User: The target is the RNase P modulator RnpM from Ezakiella, possibly one domain of it.

Target sequence: MTKTKKEVLRTCIVCRKQFLKEDLIRVVRTADSLVVVDNTGKINGRGAYISKNEDVINDKNLRFRIQNALKVKFSDEEFEKLLSDIKEGAMLE

Starting nanobody, numbered sequentially: QVQLQESGGGLVQPGGSLRLSCAASGSIIKNYQTGWYRQPPGKQREWVATITRRGYTAYADSVKGRFAISRDNAKNTVYLQMNDLKPEDTAVYYCNAYRGGHNSWGQGTQVTVSS

Predicted complex (target, then binder):
Amino acid sequence: MTKTKKEVLRTCIVCRKQFLKEDLIRVVRTADSLVVVDNTGKINGRGAYISKNEDVINDKNLRFRIQNALKVKFSDEEFEKLLSDIKEGAMLE
Amino acid sequence: QVQLQESGGGLVQPGGSLRLSCAASGSIIKNYQTGWYRQPPGKQREWVATITRRGYTAYADSVKGRFAISRDNAKNTVYLQMNDLKPEDTAVYYCNAYRGGHNSWGQGTQVTVSS
């Protein structure tokens, strides 16, 4: 009888479906109220998960969903930089 | 893709300092989220510090205020300055680079803090 470890699932804040944690992008609000992409899963702060799906990442409501989930407001410049990092994290080789 | 080589480990007394280096080749390190992990004897690998593509730094609580991560883009190298070292900092330290959903790891460098 073969036993395997349970895979860790998280819910995407945009499409509200569950994915393997490794297939999601974690964004985290740091103590300084900056929002960064967190590939470690260990950066302290309130976190939210976004699927790597192009439709999700290009969703017109993405900014507001992140803002609501993390209780932050972005300047346009701050969101543009964050979105660039999210897209980079979603890119597959 | 990117290859990572750590250096700078060694034996140091408590309260001492070391600077670890992670030289990258095959790609430009500034395009990666990079960081340091460590594996203490008999324990699992644990996160230590991260520097993002945009330069934001974050640290595990156990090293905050004592360790500093930095990046020198001209040398294609990431550093970990470790000050006020303690016996519990003894571990193999690994450099990590993350991009496009993929992690790259170095071979590790041993740090031993002992009186």

Advisor: All structures and binding effects here are model predictions, not measurements.

User: The binder's CDR3 residue Tyr98 rests against target Asn39. True or false: glutamine in its place is predicted to favor binding.

Advisor: False; predicted binding is about the same, so the starting design remains the parent. Glutamine also rests on Asn39, suggesting that this contact needs no ring.

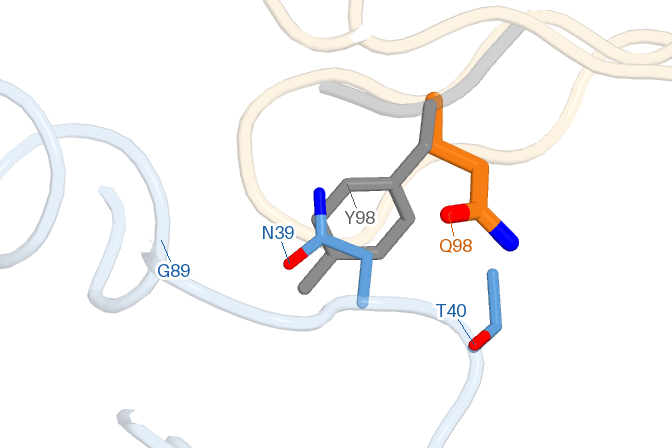
Glutamine (orange) in place of Tyr98 (gray), near target Asn39 and Thr40 (blue). Here and below, any dashes link polar atoms that lie close in one sampled model; the discussion ignores those that don't recur across predictions.

User: Tyr56 in CDR2 contacts target Thr30, Leu34 and Val36, while Gly101 in CDR3 grazes target Lys52, Gly89 and Met91. With aspartate in place of Tyr56 and arginine in place of Gly101, would the modelled grip loosen?

Advisor: No, it is predicted to tighten, and this variant becomes the parent. Asp56 keeps only Leu34, and Arg101 reaches target Leu92 despite the like charge of Lys52. The binder shifts, bringing its framework Tyr37 against target Thr40 and Lys42. Neither substitution can be credited alone.

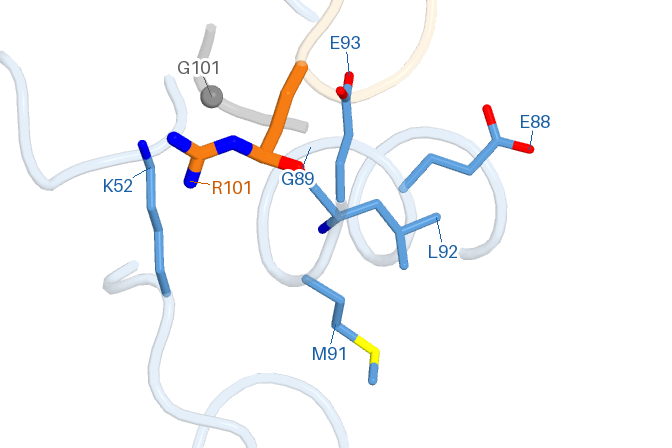
Arginine in place of Gly101, near target Lys52, Met91 and Leu92.

User: Tyr98 now touches target Val37 and Asn39. How does glutamate in its place fare in the predictions?

Advisor: Far worse, with no reliable binding pose. A negative charge may be unwelcome beside the target's backbone carbonyls and Asp38.

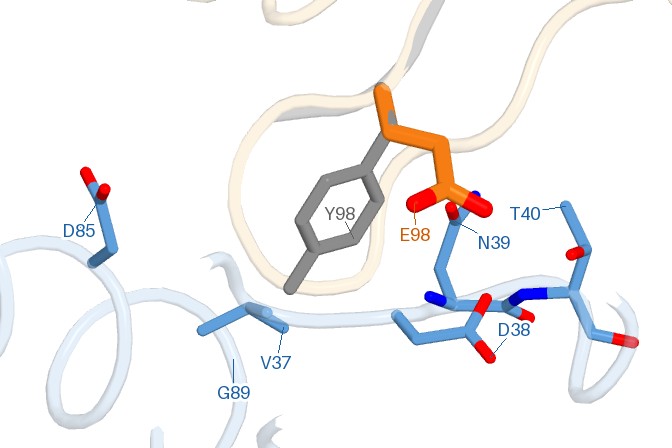
Glutamate in place of Tyr98, near target Val37, Asp38 and Asn39.

User: Arg101 lies against target Leu92. True or false: proline in its place is expected to favor binding.

Advisor: False; predicted binding is far weaker, and the model cannot place the binder with confidence. Proline's rigid ring may distort CDR3.

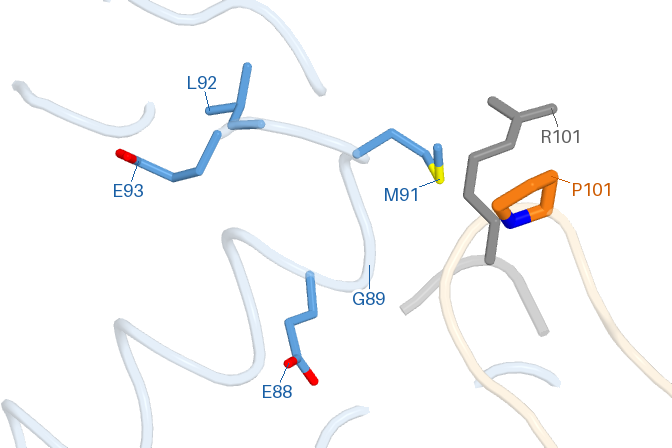
Proline in place of Arg101, near target Met91 and Leu92.

User: Asn103 in CDR3 only brushes target Asn39. Would serine in its place loosen the predicted grip?

Advisor: Yes, greatly, leaving no dependable pose. So light a contact doesn't explain so large a loss.

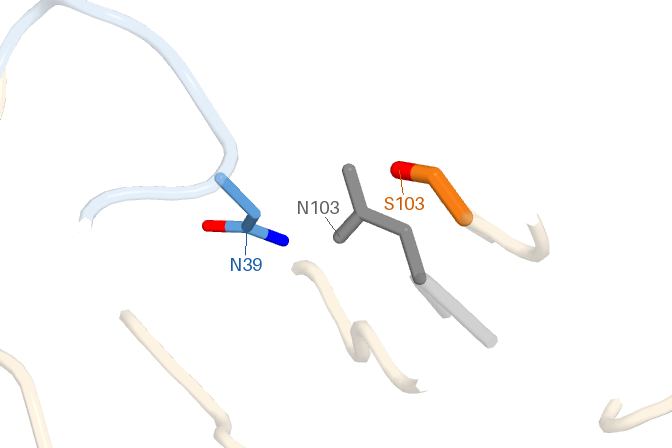
Serine in place of Asn103, near target Asn39.

User: Asp56 touches target Leu34, and Arg99 in CDR3 forms a salt bridge with target Glu88. How do phenylalanine in place of Asp56 and glycine in place of Arg99 fare together?

Advisor: Far worse in the model, which finds no convincing pose. Glycine cannot make the salt bridge, a plausible cause, but neither substitution is isolated.

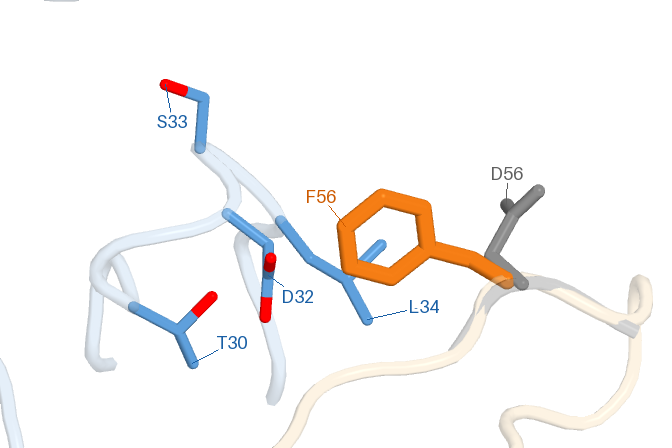
Phenylalanine in place of Asp56, near target Asp32 and Leu34.

User: Thr52 in CDR2 also sits against target Leu34. True or false: arginine in its place would favor predicted binding.

Advisor: False; it is expected to weaken binding sharply, and the pose becomes uncertain. A long, charged side chain probably fits poorly against this hydrophobic part of the target strand.

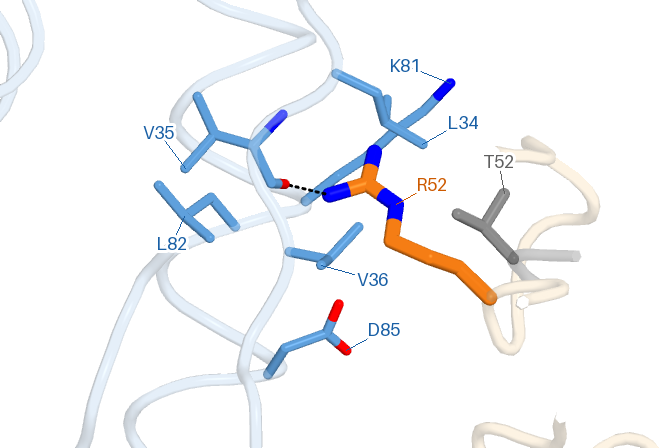
Arginine in place of Thr52, near target Leu34, Val36 and Lys81.

User: Arg54 in CDR2 lies along target Lys81, close to its like charge. Would aspartate in its place loosen the modelled grip?

Advisor: Yes, severely, and no trustworthy pose emerges. Although aspartate complements lysine's charge, it may be too short to cover Lys81, and target Asp85 could repel it.

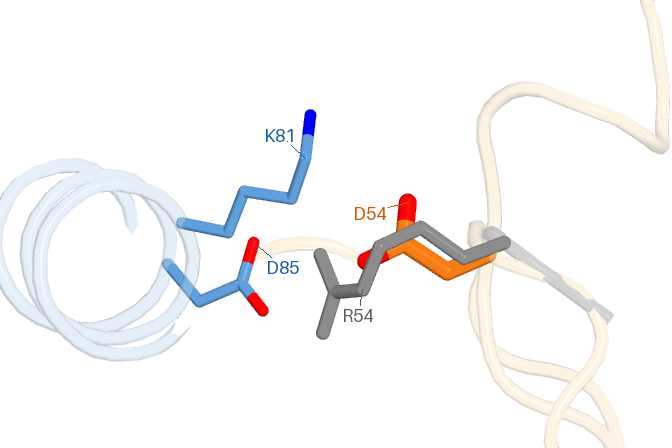
Aspartate in place of Arg54, near target Lys81 and Asp85.

User: How does lysine in place of Asp56, which touches target Leu34, fare against the parent?

Advisor: It is predicted to fare far worse, without a settled pose. The contacts don't show why, though lysine adds positive charge to a loop already carrying Arg53 and Arg54.

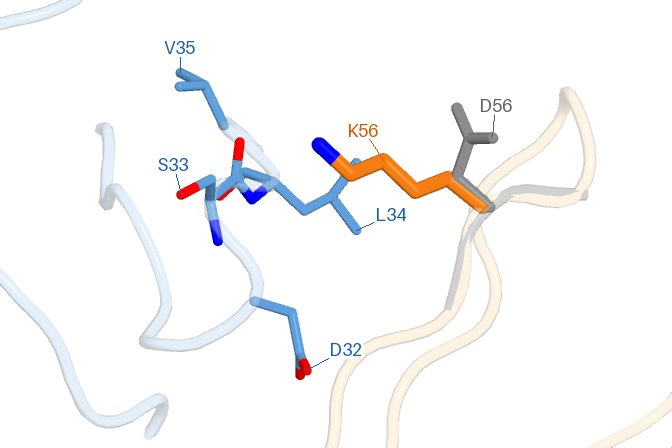
Lysine in place of Asp56, near target Asp32 and Leu34.

User: Tyr98 contacts target Val37 and Asn39. True or false: in this parent, glutamine in its place is predicted to favor binding.

Advisor: True, and the variant becomes the parent. Gln98 hydrogen-bonds to the backbone of both residues, while the binder's His102 and Asn103 gain hydrogen bonds to Asn39. Arg99 and Arg101 lose some packing. The same substitution was neutral earlier, so the shifted pose probably puts its amide within reach of the backbone.

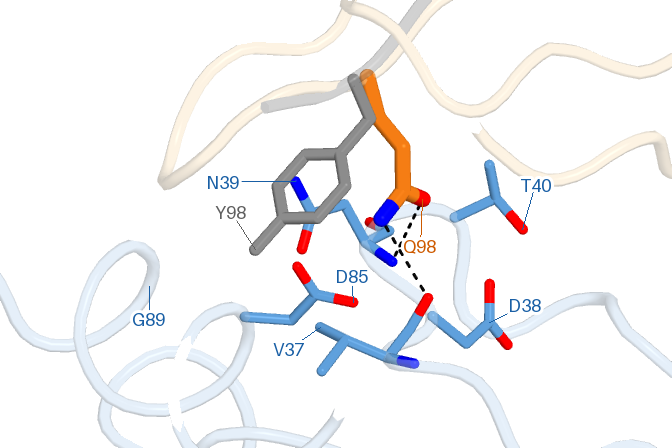
Glutamine in place of Tyr98, near target Val37 and Asn39.

User: Arg54 now forms a salt bridge with target Glu77 while still lying along Lys81. Would valine in its place loosen the predicted grip?

Advisor: Yes, it would. Valine still touches Lys81, but the salt bridge goes, as does the backbone hydrogen bond from the binder's His102 to target Asn39. Valine may be too small to compensate.

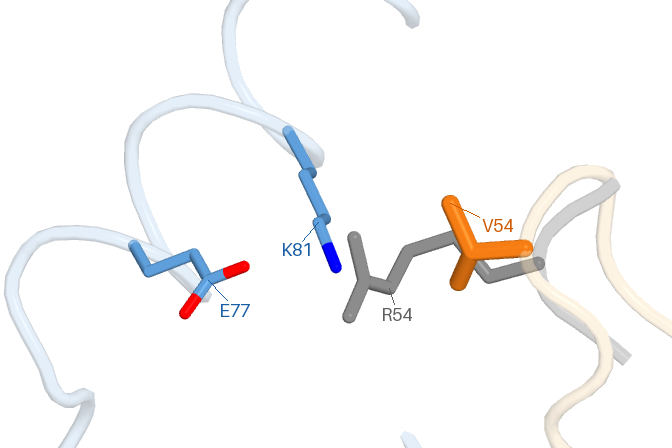
Valine in place of Arg54, near target Glu77 and Lys81.

User: Arg101 now only skims target Asn39, Glu88, Gly89, Met91 and Leu92. How does asparagine in its place fare?

Advisor: Predicted binding is worse, even though asparagine settles against Met91. Arginine may offer longer-range attraction to Glu88, but the contacts leave the cause open.

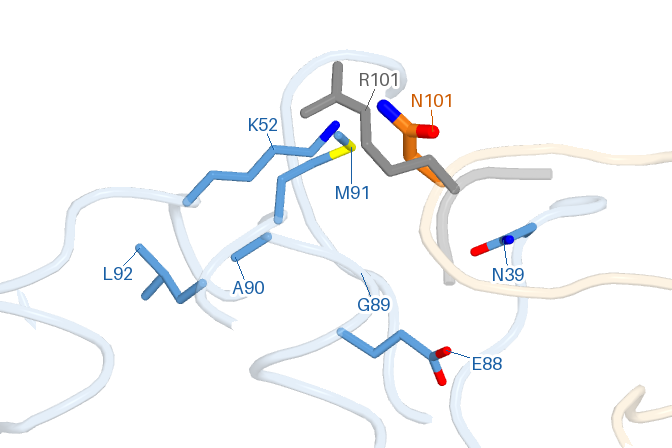
Asparagine in place of Arg101, near target Glu88 and Met91.

User: Gln98 hydrogen-bonds to the backbone of target Val37 and Asn39. True or false: aspartate in its place would favor computed binding.

Advisor: False; predicted binding falls steeply, with no reliable pose. Like glutamate, aspartate brings a negative charge near target Asp38 and cannot donate hydrogen bonds, which likely explains both results.

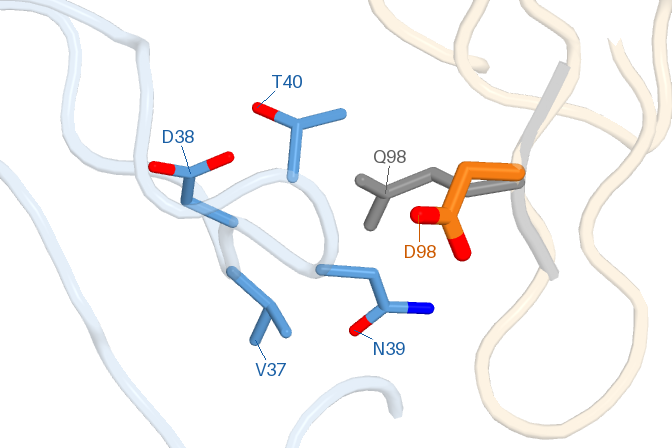
Aspartate in place of Gln98, near target Val37, Asp38 and Asn39.

User: Arg54 pairs with target Glu77 and lies along Lys81. Would tyrosine in its place loosen the modelled grip?

Advisor: No, the predicted grip tightens, making this the new parent. Tyr54 keeps the Lys81 contact, shedding both the salt bridge and the like charge. Valine also removed that charge, so the gain probably involves the ring, a good partner for lysine's chain and charged tip.

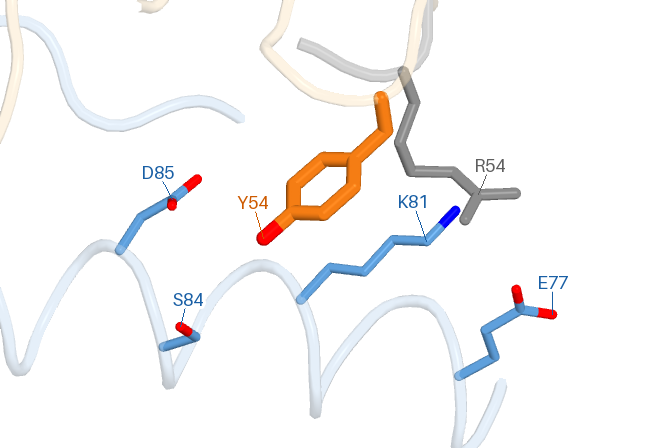
Tyrosine in place of Arg54, near target Glu77, Lys81 and Asp85.

User: Asp56 touches target Leu34, and Asn103 hydrogen-bonds to the backbone of target Asn39. How do threonine in place of Asp56 and phenylalanine in place of Asn103 fare together?

Advisor: Worse, by prediction. Both still touch their partners, but the hydrogen bonds from binder positions 102 and 103 to Asn39 disappear, along with the binder's Arg53 salt bridge to target Glu88. Losing the amide may matter, though threonine could contribute.

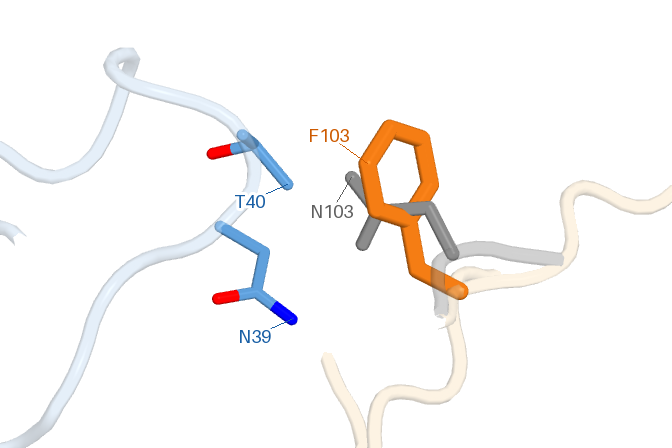
Phenylalanine in place of Asn103, near target Asn39 and Thr40.

User: Tyr54 rests on target Lys81, and Asn103 bonds to target Asn39. True or false: arginine in place of Tyr54, with phenylalanine in place of Asn103, is predicted to favor binding.

Advisor: False; the pair is expected to weaken it. Arg54 forms a salt bridge with target Asp85 but restores the like charge beside Lys81, and the same two hydrogen bonds to Asn39 vanish. Arginine already trailed tyrosine, so phenylalanine's share is unclear.

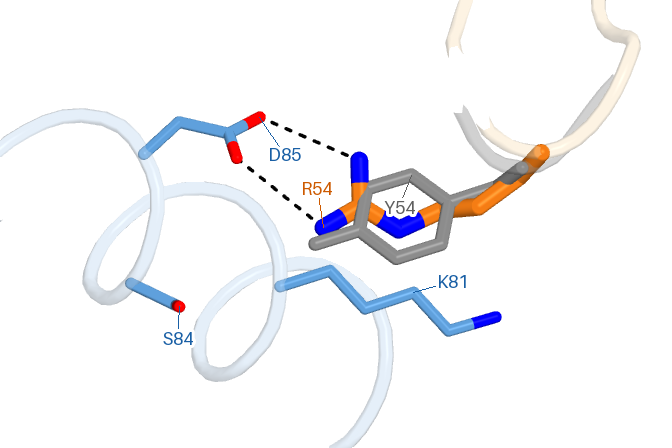
Arginine in place of Tyr54, near target Lys81 and Asp85.

User: Would leucine in place of Tyr54, against target Lys81, loosen the predicted grip?

Advisor: Yes, greatly. Leucine still touches Lys81, but the binder's Arg53 loses its salt bridge to target Glu88, and its His102 loses the bond to target Asn39. Hydrophobic contact alone seems insufficient here.

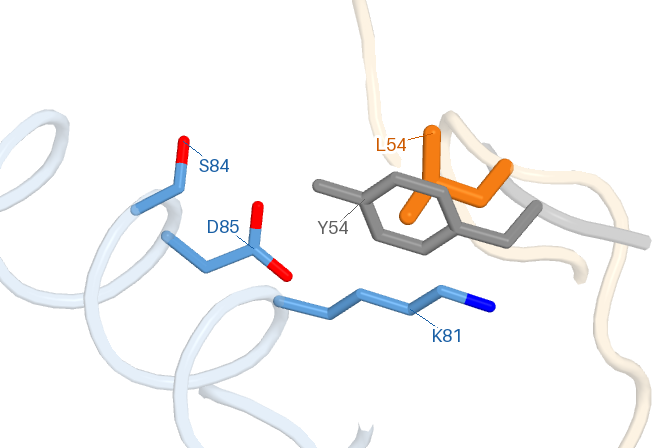
Leucine in place of Tyr54, near target Lys81 and Asp85.

User: How does tyrosine in place of Thr52, which contacts target Leu34, fare in the predictions?

Advisor: Far worse, with no credible pose. Arginine did likewise, suggesting little room for bulk.

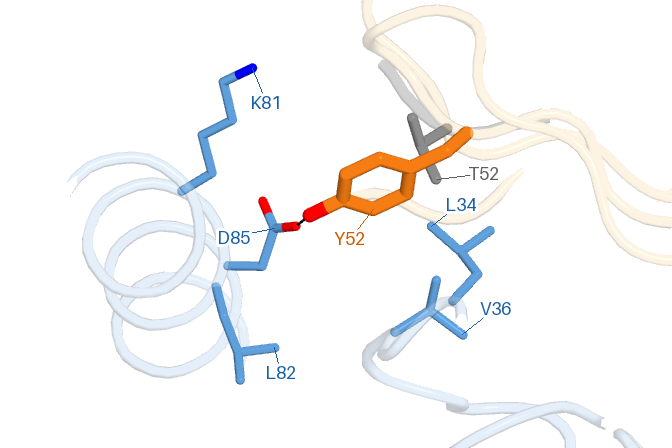
Tyrosine in place of Thr52, near target Leu34, Val36 and Leu82.

User: Which design is best overall, and what does this target want?

Advisor: The best carries Tyr54, Asp56, Gln98 and Arg101. It is predicted to bind far better than the start, with a confidently modelled interface.

Its sequence: QVQLQESGGGLVQPGGSLRLSCAASGSIIKNYQTGWYRQPPGKQREWVATITRYGDTAYADSVKGRFAISRDNAKNTVYLQMNDLKPEDTAVYYCNAQRGRHNSWGQGTQVTVSS

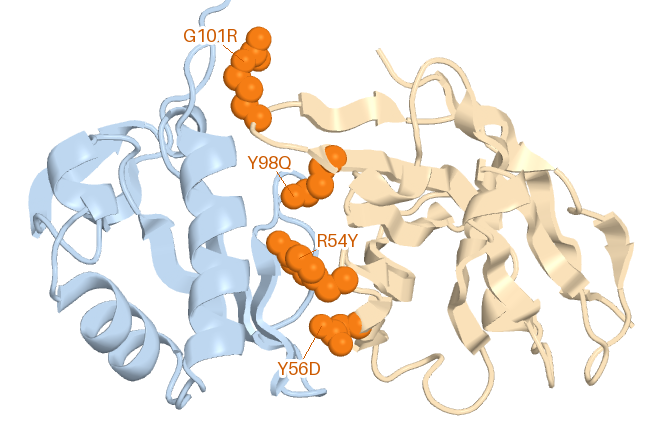
The final complex, with the target pale blue, the binder pale orange and changed side chains as orange spheres.

The predictions favor neutral amides at binder positions 98 and 103, hydrogen-bonding to the target backbone at Val37 and Asn39. On the target helix, they favor tyrosine at binder position 54 against Lys81, with binder Arg53 pairing with Asp85 and Glu88, and Arg99 with Glu88. Binder Thr52 and Asp56 provide compact side chains against target Leu34, while framework Tyr37 and Trp47 cover the target loop around Lys42. At binder position 101, arginine is preferred to proline or asparagine.

In the binder, the predictions argue against acids at 98, bulk at 52, aspartate, valine or leucine at 54, lysine at 56 and serine at 103.